The binder covers an exposed sheet edge on RuvC, the crossover junction endodeoxyribonuclease of Acidovorax sp., together with a neighbouring helix and the loops on either side. The surface offers backbone to pair with, nonpolar side chains to lean against and charges around the rim. All structures and binding effects here are computed, not measured.

The target sequence: MRILGIDPGLQTTGFGVVDVDGHRLRYVASGTVRTTGRATGLALGDLPGRLKVLFDGVSEVAARYQPSTAAVEIIFVNVNPQSTLLLGQARGAALTALVNANLPVAEYTALQMKKAVVGHGRAAKSQVQEMVRRLLELPGLPGTDAADALGLAITHAHAGAAMARVGEVAQLTRRQHAMYKAGRSY

The starting design, an 83-residue minibinder: ERELFEEEEAEEVAVAFVRRLRREGIEVRDFVFLVEEVERRGRGEERVLVVIAIVPPDSPPPSLSPSVSRSSSGSIILTYRRR

The two are predicted to dock like this:
């Protein structure tokens, strides 16, 4: 099974691609889609152009790696409404690209990702980078945005394993589906 | 190195690639950076930087090479190996 993790951001969107075989995780790829910078020529104020770059970039990643599922971060309104709104627009572009690529999308909170990767929800970004490196046996650290995206893919892989175990035991009890609702699927 | 691929190196590679395509009359609309592991000949795995240039569908064909190819969507792909 191949999972595409997406960490949306208007300026930079992280992605990570992981193969899952039972309990084994294998790194495939990671990187960023960048909507500003020297190469694109896009300015910070060109929101429609930046959303298109994000959509096209996520679409290209999906086409290149042919994942079977996607995992994206759930956003919440925070203390900065303007940044939350811009993040929501970037997330909308990324989600639309994934749906247009016919991918089922699961959603996880940052807390769920940090718990799954590091073991607690208050993990620093450097702890996420380090644990992603270790879990995927990488020779170096991924960038912070790519690490968060890889972390979402790992979280989804763990949720899938928990689902398989719940499926095996589900004939005994249904109350153990609490872990099953850790992610939200579309 | 400490990182899989440094961000400044990736940006420089992307800028050079976009300039190359523009000299060939190809208008680059968007691009994607990625790092992927590929199997080296012989043994081990190496990390490569892949830059995907998203171009209009009627763009002139690029000069192809071992490092420059096209995707099925018509994007132009540079695969860069660090020295």
């Amino acid at each position: 099974m191949r999972i595409l993790g997406i960490d949306p951001g208007l300026q930079t969107t992280g992605f990570g691609v992981v193969d899952v075989d039972g309990h084994r995780l294998r790194y495939v790829a990671s990187g960023t889609v960048r909507t500003t910078g020297r190469a694109t020529g896009l300015a910070l104020g060109d929101l429609p152009g930046r959303l298109k770059v994000l959509f096209d970039g996520v679409s290209e990643v999906a086409a290149r790696y042919q994942p079977s599922t996607a995992a994206v971060e759930i956003i919440f309104v925070n203390v900065n409404p303007q940044s939350t709104l811009l993040l929501g627009q970037a997330r909308g572009a990324a989600l639309t690209a994934l749906v247009n690529a016919n991918l089922p999308v699961a959603e996880y909170t940052a807390l769920q990702m940090k718990k799954a990767v590091v073991g607690h929800g208050r993990a620093a970004k450097s702890q996420v980078q380090e644990m992603v490196r270790r879990l995927l046996e990488l020779p170096g650290l991924p960038g912070t945005d790519a690490a968060d995206a890889l972390g979402l893919a790992i979280t989804h892989a763990h949720a899938g394993a928990a689902m398989a175990r719940v499926g095996e035991v589900a004939q005994l009890t249904r109350r153990q589906h609490a872990m099953y609702k850790a992610g939200r699927s579309y | 190195e400490r990182e899989l691929f440094e961000e400044e190196e990736a940006e420089e590679v992307a800028v050079a690639f976009v300039r190359r395509l523009r000299r060939e009359g190809i208008e680059v609309r968007d691009f994607v950076f990625l790092v992927e592991e590929v199997e080296r000949r012989g043994r081990g795995e190496e990390r490569v930087l892949v830059v995907i240039a998203i171009v209009p569908p009627d763009s002139p064909p690029p000069s192809l090479s071992p490092s420059v190819s096209r995707s099925s969507s018509g994007s132009i792909i540079l695969t860069y190996r660090r020295r």

The binder's first strand runs along that edge, with F33 and V35 making backbone hydrogen bonds to target T32 and S30. Its second strand meets the helix at target D56 and E60, while its N-terminal loop pairs with the backbone of target L141. Each candidate is compared with the baseline, the best design so far.

The first candidate is L34→D, replacing a first-strand leucine that rests against target F15 and Y65. In a word, predicted binding is worse, and by a lot. The model cannot place the binder reliably, probably because burying a carboxylate against these aromatic rings costs it its water with no opposite charge in return.

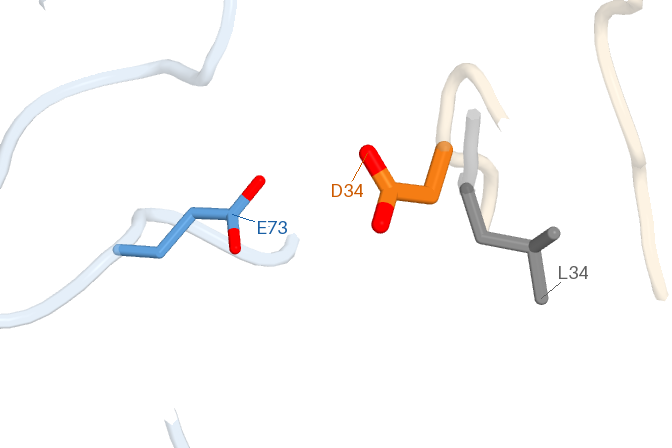
L34→D with target E73, the old binder overlaid on the new pose; the old side chain is gray, the new one orange and target residues blue. Throughout, dashed lines are the polar contacts of just the one model drawn; only those that persist from model to model count as bonds in the text.

Next comes E7→Q, in the binder's first helix, where the glutamate only grazes target R34. Predicted affinity improves, and this becomes the baseline. The glutamine is just as marginal a contact, but the first strand adjusts: binder L34 gains a backbone bond to target T32, V35 settles against target F15 and Y65, and E36 loses its bonds to target R64 and Y65. Nothing at position 7 itself explains the gain.

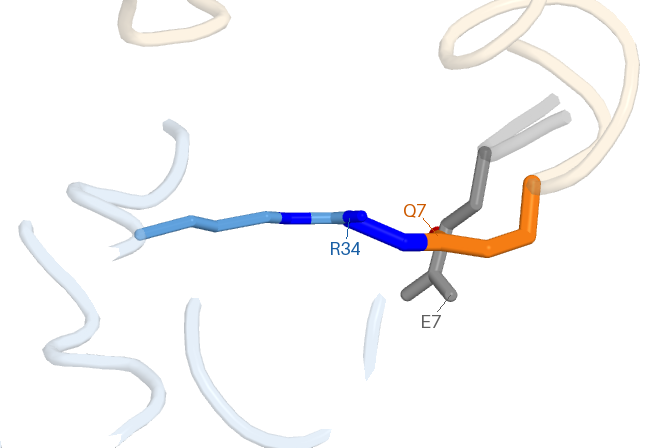
E7→Q beside target R34.

V35→H changes the valine that now leans on target F15 and Y65. With it in place, the binder is predicted to roughly match the baseline, so valine stays. The histidine lies against target G31 and pairs with the backbone of S30. Neighbouring backbone bonds are lost while binder E1 gains a salt bridge to target R133, so the changes may simply cancel.

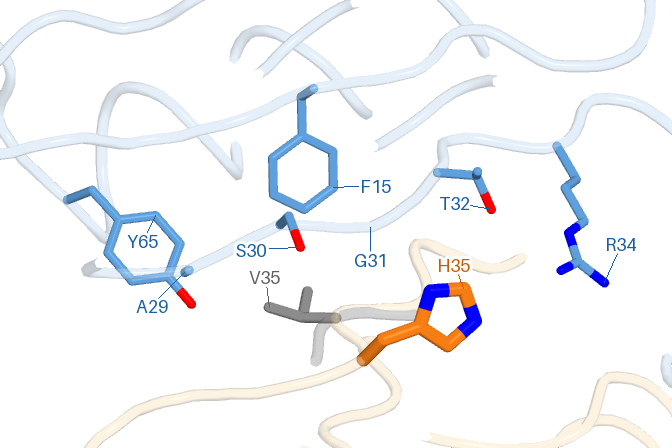
V35→H among target F15, S30, G31 and Y65.

D30→G, L34→A and E37→L come together on the first strand. The aspartate bridges to target K52 close to the like charge of D56, the leucine's backbone bonds to target T32, and the glutamate engages target R64 and Y65. The thing to know about this trio is that it greatly weakens the predicted interaction. No dependable complex emerges. Perhaps too much support goes at once, but no single swap can be blamed.

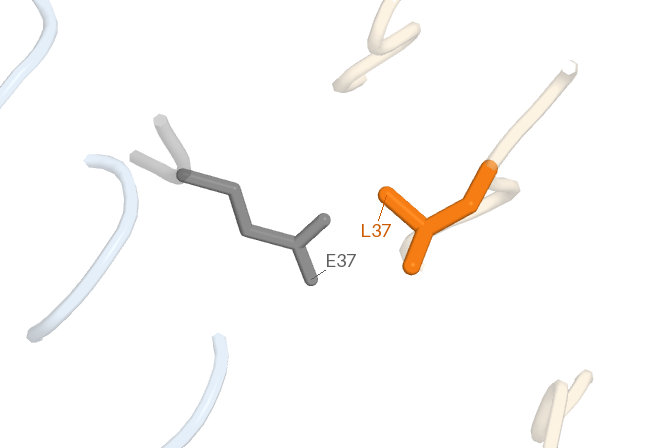
E37→L, with the old binder overlaid on the new pose.

E3→H alters a loop residue that skims target G140 and L141, and V35→M replaces the valine against target F15 and Y65. Modelled binding after the pair is worse than the baseline's. H3 stays peripheral, while M35 makes a backbone bond to target G31. The binder shifts and loses backbone bonds to target T32 and Y27, which suggests a poorer fit along the sheet edge.

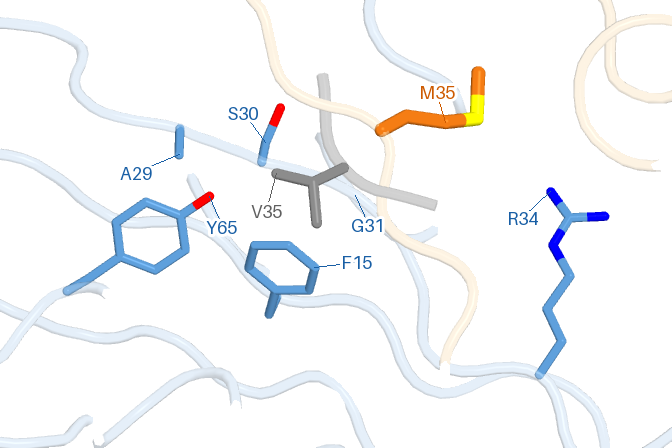
V35→M near target F15, S30, G31 and Y65.

Another candidate combines L4→F, I54→K and S75→Y. The leucine lies on target P139 and G140 and pairs with L141, the isoleucine has no steady partner, and the serine hydrogen-bonds to target E60. Summed up briefly, the prediction is much worse. There is no trustworthy pose to read, though added bulk and a new charge are both plausible causes.

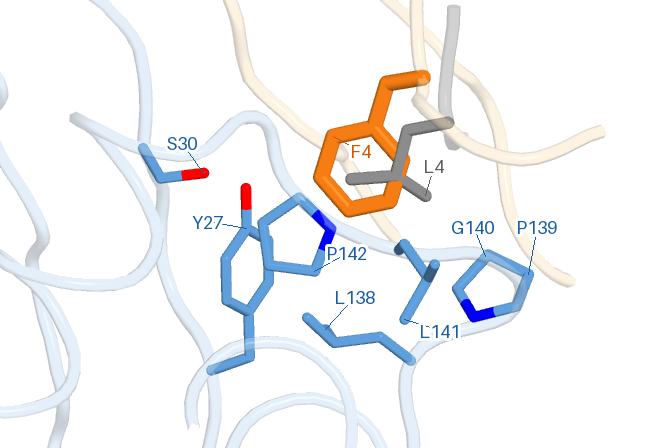
L4→F with target Y27, S30 and the loop from L138 to P142.

Then come V35→P and E37→P, at strand positions touching target F15 and Y65, and R64 and Y65, respectively. Computed affinity falls sharply, and the binder finds no convincing placement. Proline lacks an amide hydrogen and restricts the backbone, so two of them probably spoil the strand's pairing.

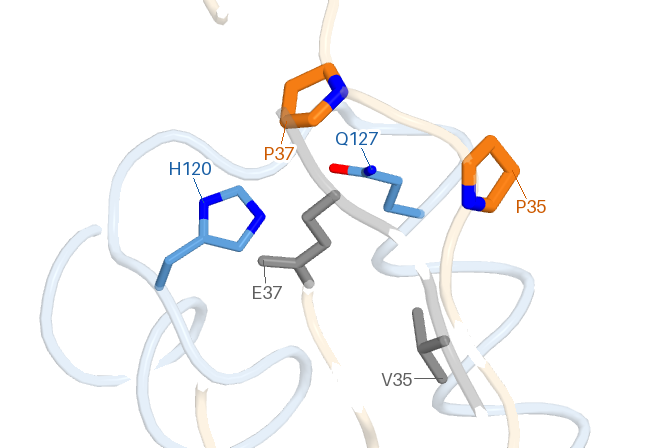
V35→P and E37→P with target H120 and Q127, the old binder overlaid on the new pose.

Q7→E restores the original glutamate where glutamine brushes target R34, and I77→Y enlarges a residue at the fringe of target R64. With both in place, the binder is expected to about equal the baseline, and neither is kept. E7 now forms a salt bridge with target R34, but binder E11 loses its own, so the arginine seems merely to trade partners. The tyrosine still hardly reaches target R64.

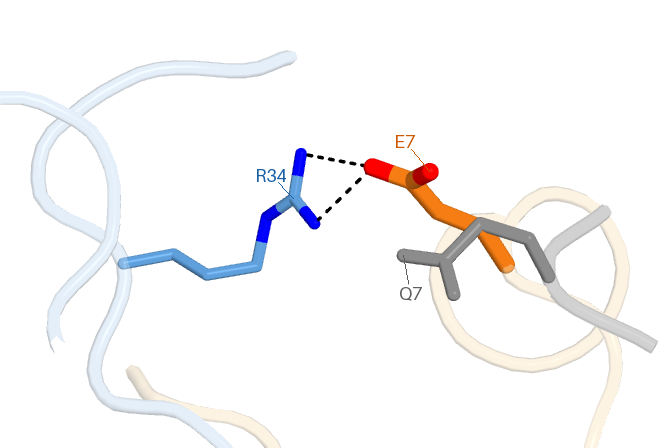
Q7→E next to target R34.

E3→R and I54→L change a loop residue that skims target G140 and L141 and a second-strand residue with no steady contact. What matters about this pair is that it greatly strengthens the predicted interaction, and both carry forward. L54 nestles against target V53 and D56, while R3 makes only glancing contacts. Leucine branches farther from the backbone than isoleucine, which may help it reach the helix, although its contribution cannot be separated from the arginine's.

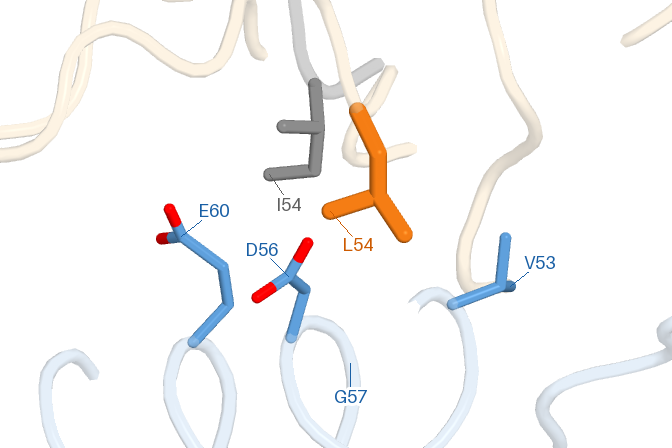
I54→L with target V53, D56, G57 and E60.

R47→W and I52→R both fall on the second strand, where the arginine rests on target P139 and the isoleucine against target E60. Predicted binding afterwards is far worse than the baseline's, with no reliable pose. An arginine near a glutamate looks attractive, but either large side chain could disturb an existing fit.

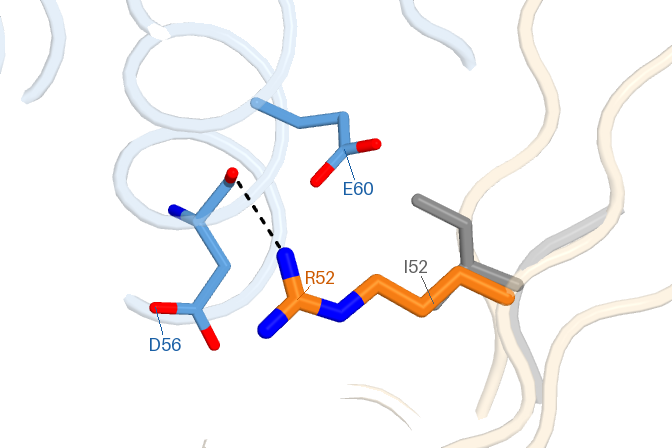
I52→R with target D56 and E60, the old binder overlaid on the new pose.

Q7→E returns with F33→Q and R47→H. The glutamine grazes target R34, the phenylalanine lies along that same arginine while pairing with target T32, and binder R47 contacts target P139. The short verdict on predicted binding is much worse. The model cannot settle on a complex. Losing nonpolar cover over target R34 is one possible reason, and the change at position 47 is another.

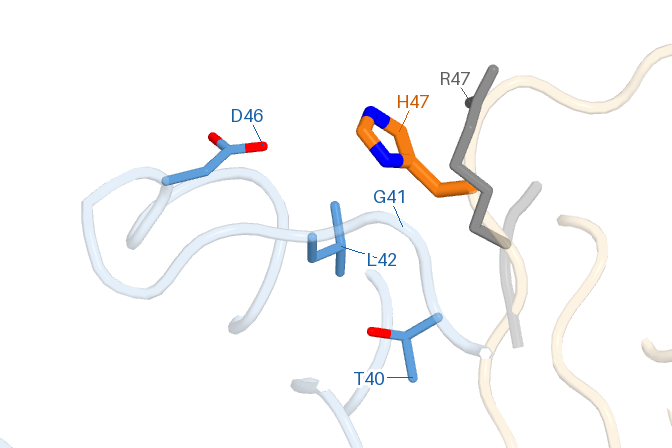
R47→H with target T40, G41, L42 and D46, the old binder overlaid on the new pose.

Next are L34→A and I77→S, trimming a leucine that now touches target V61 and Y65 and an isoleucine just within reach of target R64. Predicted affinity holds about level, and the baseline stands. The alanine only brushes target F15, S30, G31 and Y65, and the serine remains marginal. Position 34 apparently tolerates lost bulk here, which suggests that the earlier aspartate suffered from more than its small size.

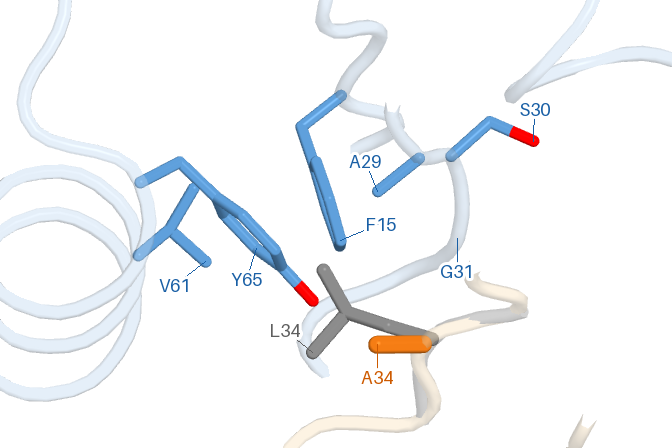
L34→A among target F15, S30, G31, V61 and Y65.

D30→G and E37→L reappear, this time with F33→I. In this baseline the aspartate contacts target V53, the phenylalanine lies along target R34, and the glutamate leans on target Y27 while pairing with V28. With all three in place, the binder is predicted to outbind the baseline by a wide margin, and it takes over. I33 keeps both the contact with target R34 and the backbone bond to T32, L37 sits against target Y27 and P139, and G30 makes little contact. Binder F31 gains a backbone bond to target R34, and binder R22 bonds to the backbone of target T40. Added pairing at one end of the strand and nonpolar contact at the other may explain the gain, but the credit belongs to the set.

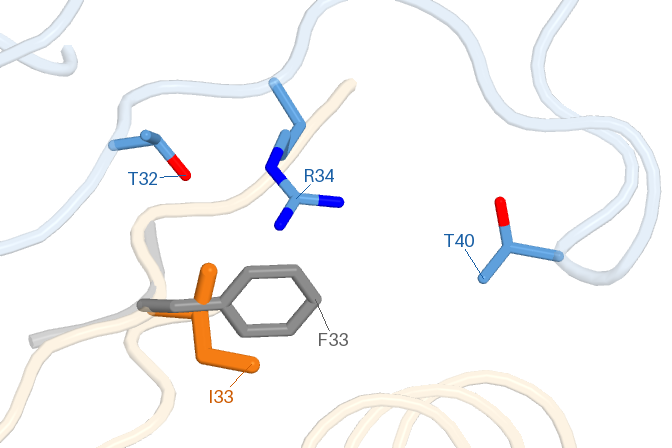
F33→I with target T32, R34 and T40.

I26→V, F31→V and L34→A all shrink side chains. The isoleucine is in a loop with no steady target contact, the phenylalanine touches target R34, T40 and L42, and the leucine meets target F15 and Y65. The point about these swaps is that they leave the modelled interaction much as it is, so none is adopted. V31 retains its backbone bond and contact with target R34, and A34 still touches target F15, so preserved pairing may matter more than bulk. This candidate contains G30, A34 and L37, the trio that fared so poorly earlier, so their effect evidently depends on the rest of the sequence.

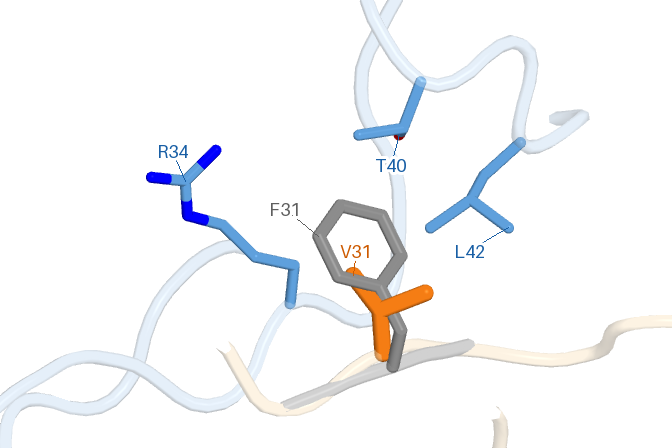
F31→V beside target R34, T40 and L42.

I33→Y and V50→E replace the isoleucine that pairs with target T32 and lies along R34, and a second-strand valine against target R64. Computed binding after these swaps is far worse than the baseline's, and no credible pose remains. Phenylalanine fits at 33 in earlier baselines, so a ring alone is an unlikely cause. The added hydroxyl or the new charge at 50 could be responsible.

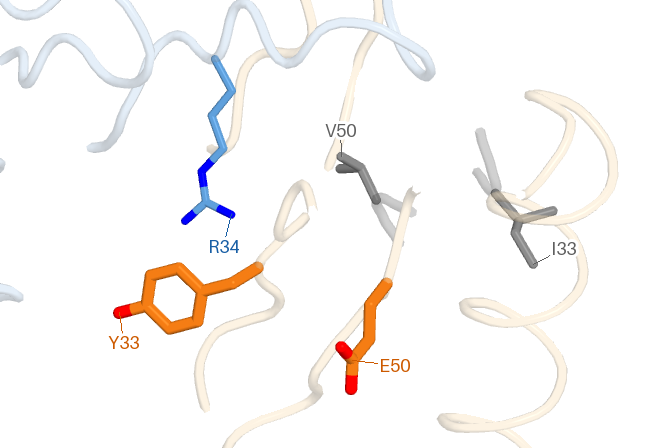
I33→Y and V50→E with target R34, the old binder overlaid on the new pose.

The best design overall carries E3→R, E7→Q, D30→G, F33→I, E37→L and I54→L. It is predicted to bind far better than the start, with a confidently modelled interface.

Its sequence: ERRLFEQEEAEEVAVAFVRRLRREGIEVRGFVILVELVERRGRGEERVLVVIALVPPDSPPPSLSPSVSRSSSGSIILTYRRR

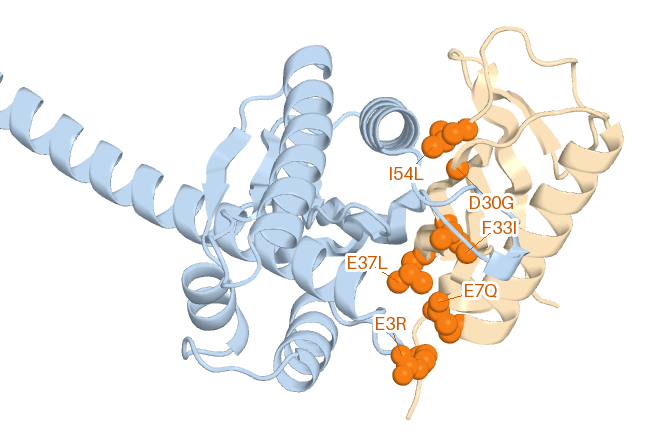
The whole final complex, with the target pale blue, the binder pale orange and side chains that differ from the start as orange spheres.

The predictions favor a binder that extends the target's sheet, with binder positions 31, 33 and 35 pairing with the backbone of target R34, T32 and S30. Nonpolar side chains suit that strand: isoleucine at 33 along target R34, valine at 35, and leucine at 37 against target Y27 and P139. Positions 31 and 34 can be smaller in some backgrounds. Around the strand, the favored design sets aliphatic residues at 50, 52 and 54 against the target helix, offers serines 71, 73 and 75 to target E60, and holds the target's P139 loop with L4 and R47.

The clearest thing to avoid is aspartate at 34. On the evidence of combined swaps, the predictions also disfavor prolines in the pairing strand, methionine at 35, polar groups at 33, charges at 50, 52 or 54, aromatic rings at 4 and 75, and replacing R47. A nearby opposite charge on the target is not, in these models, reason enough to give up a nonpolar contact.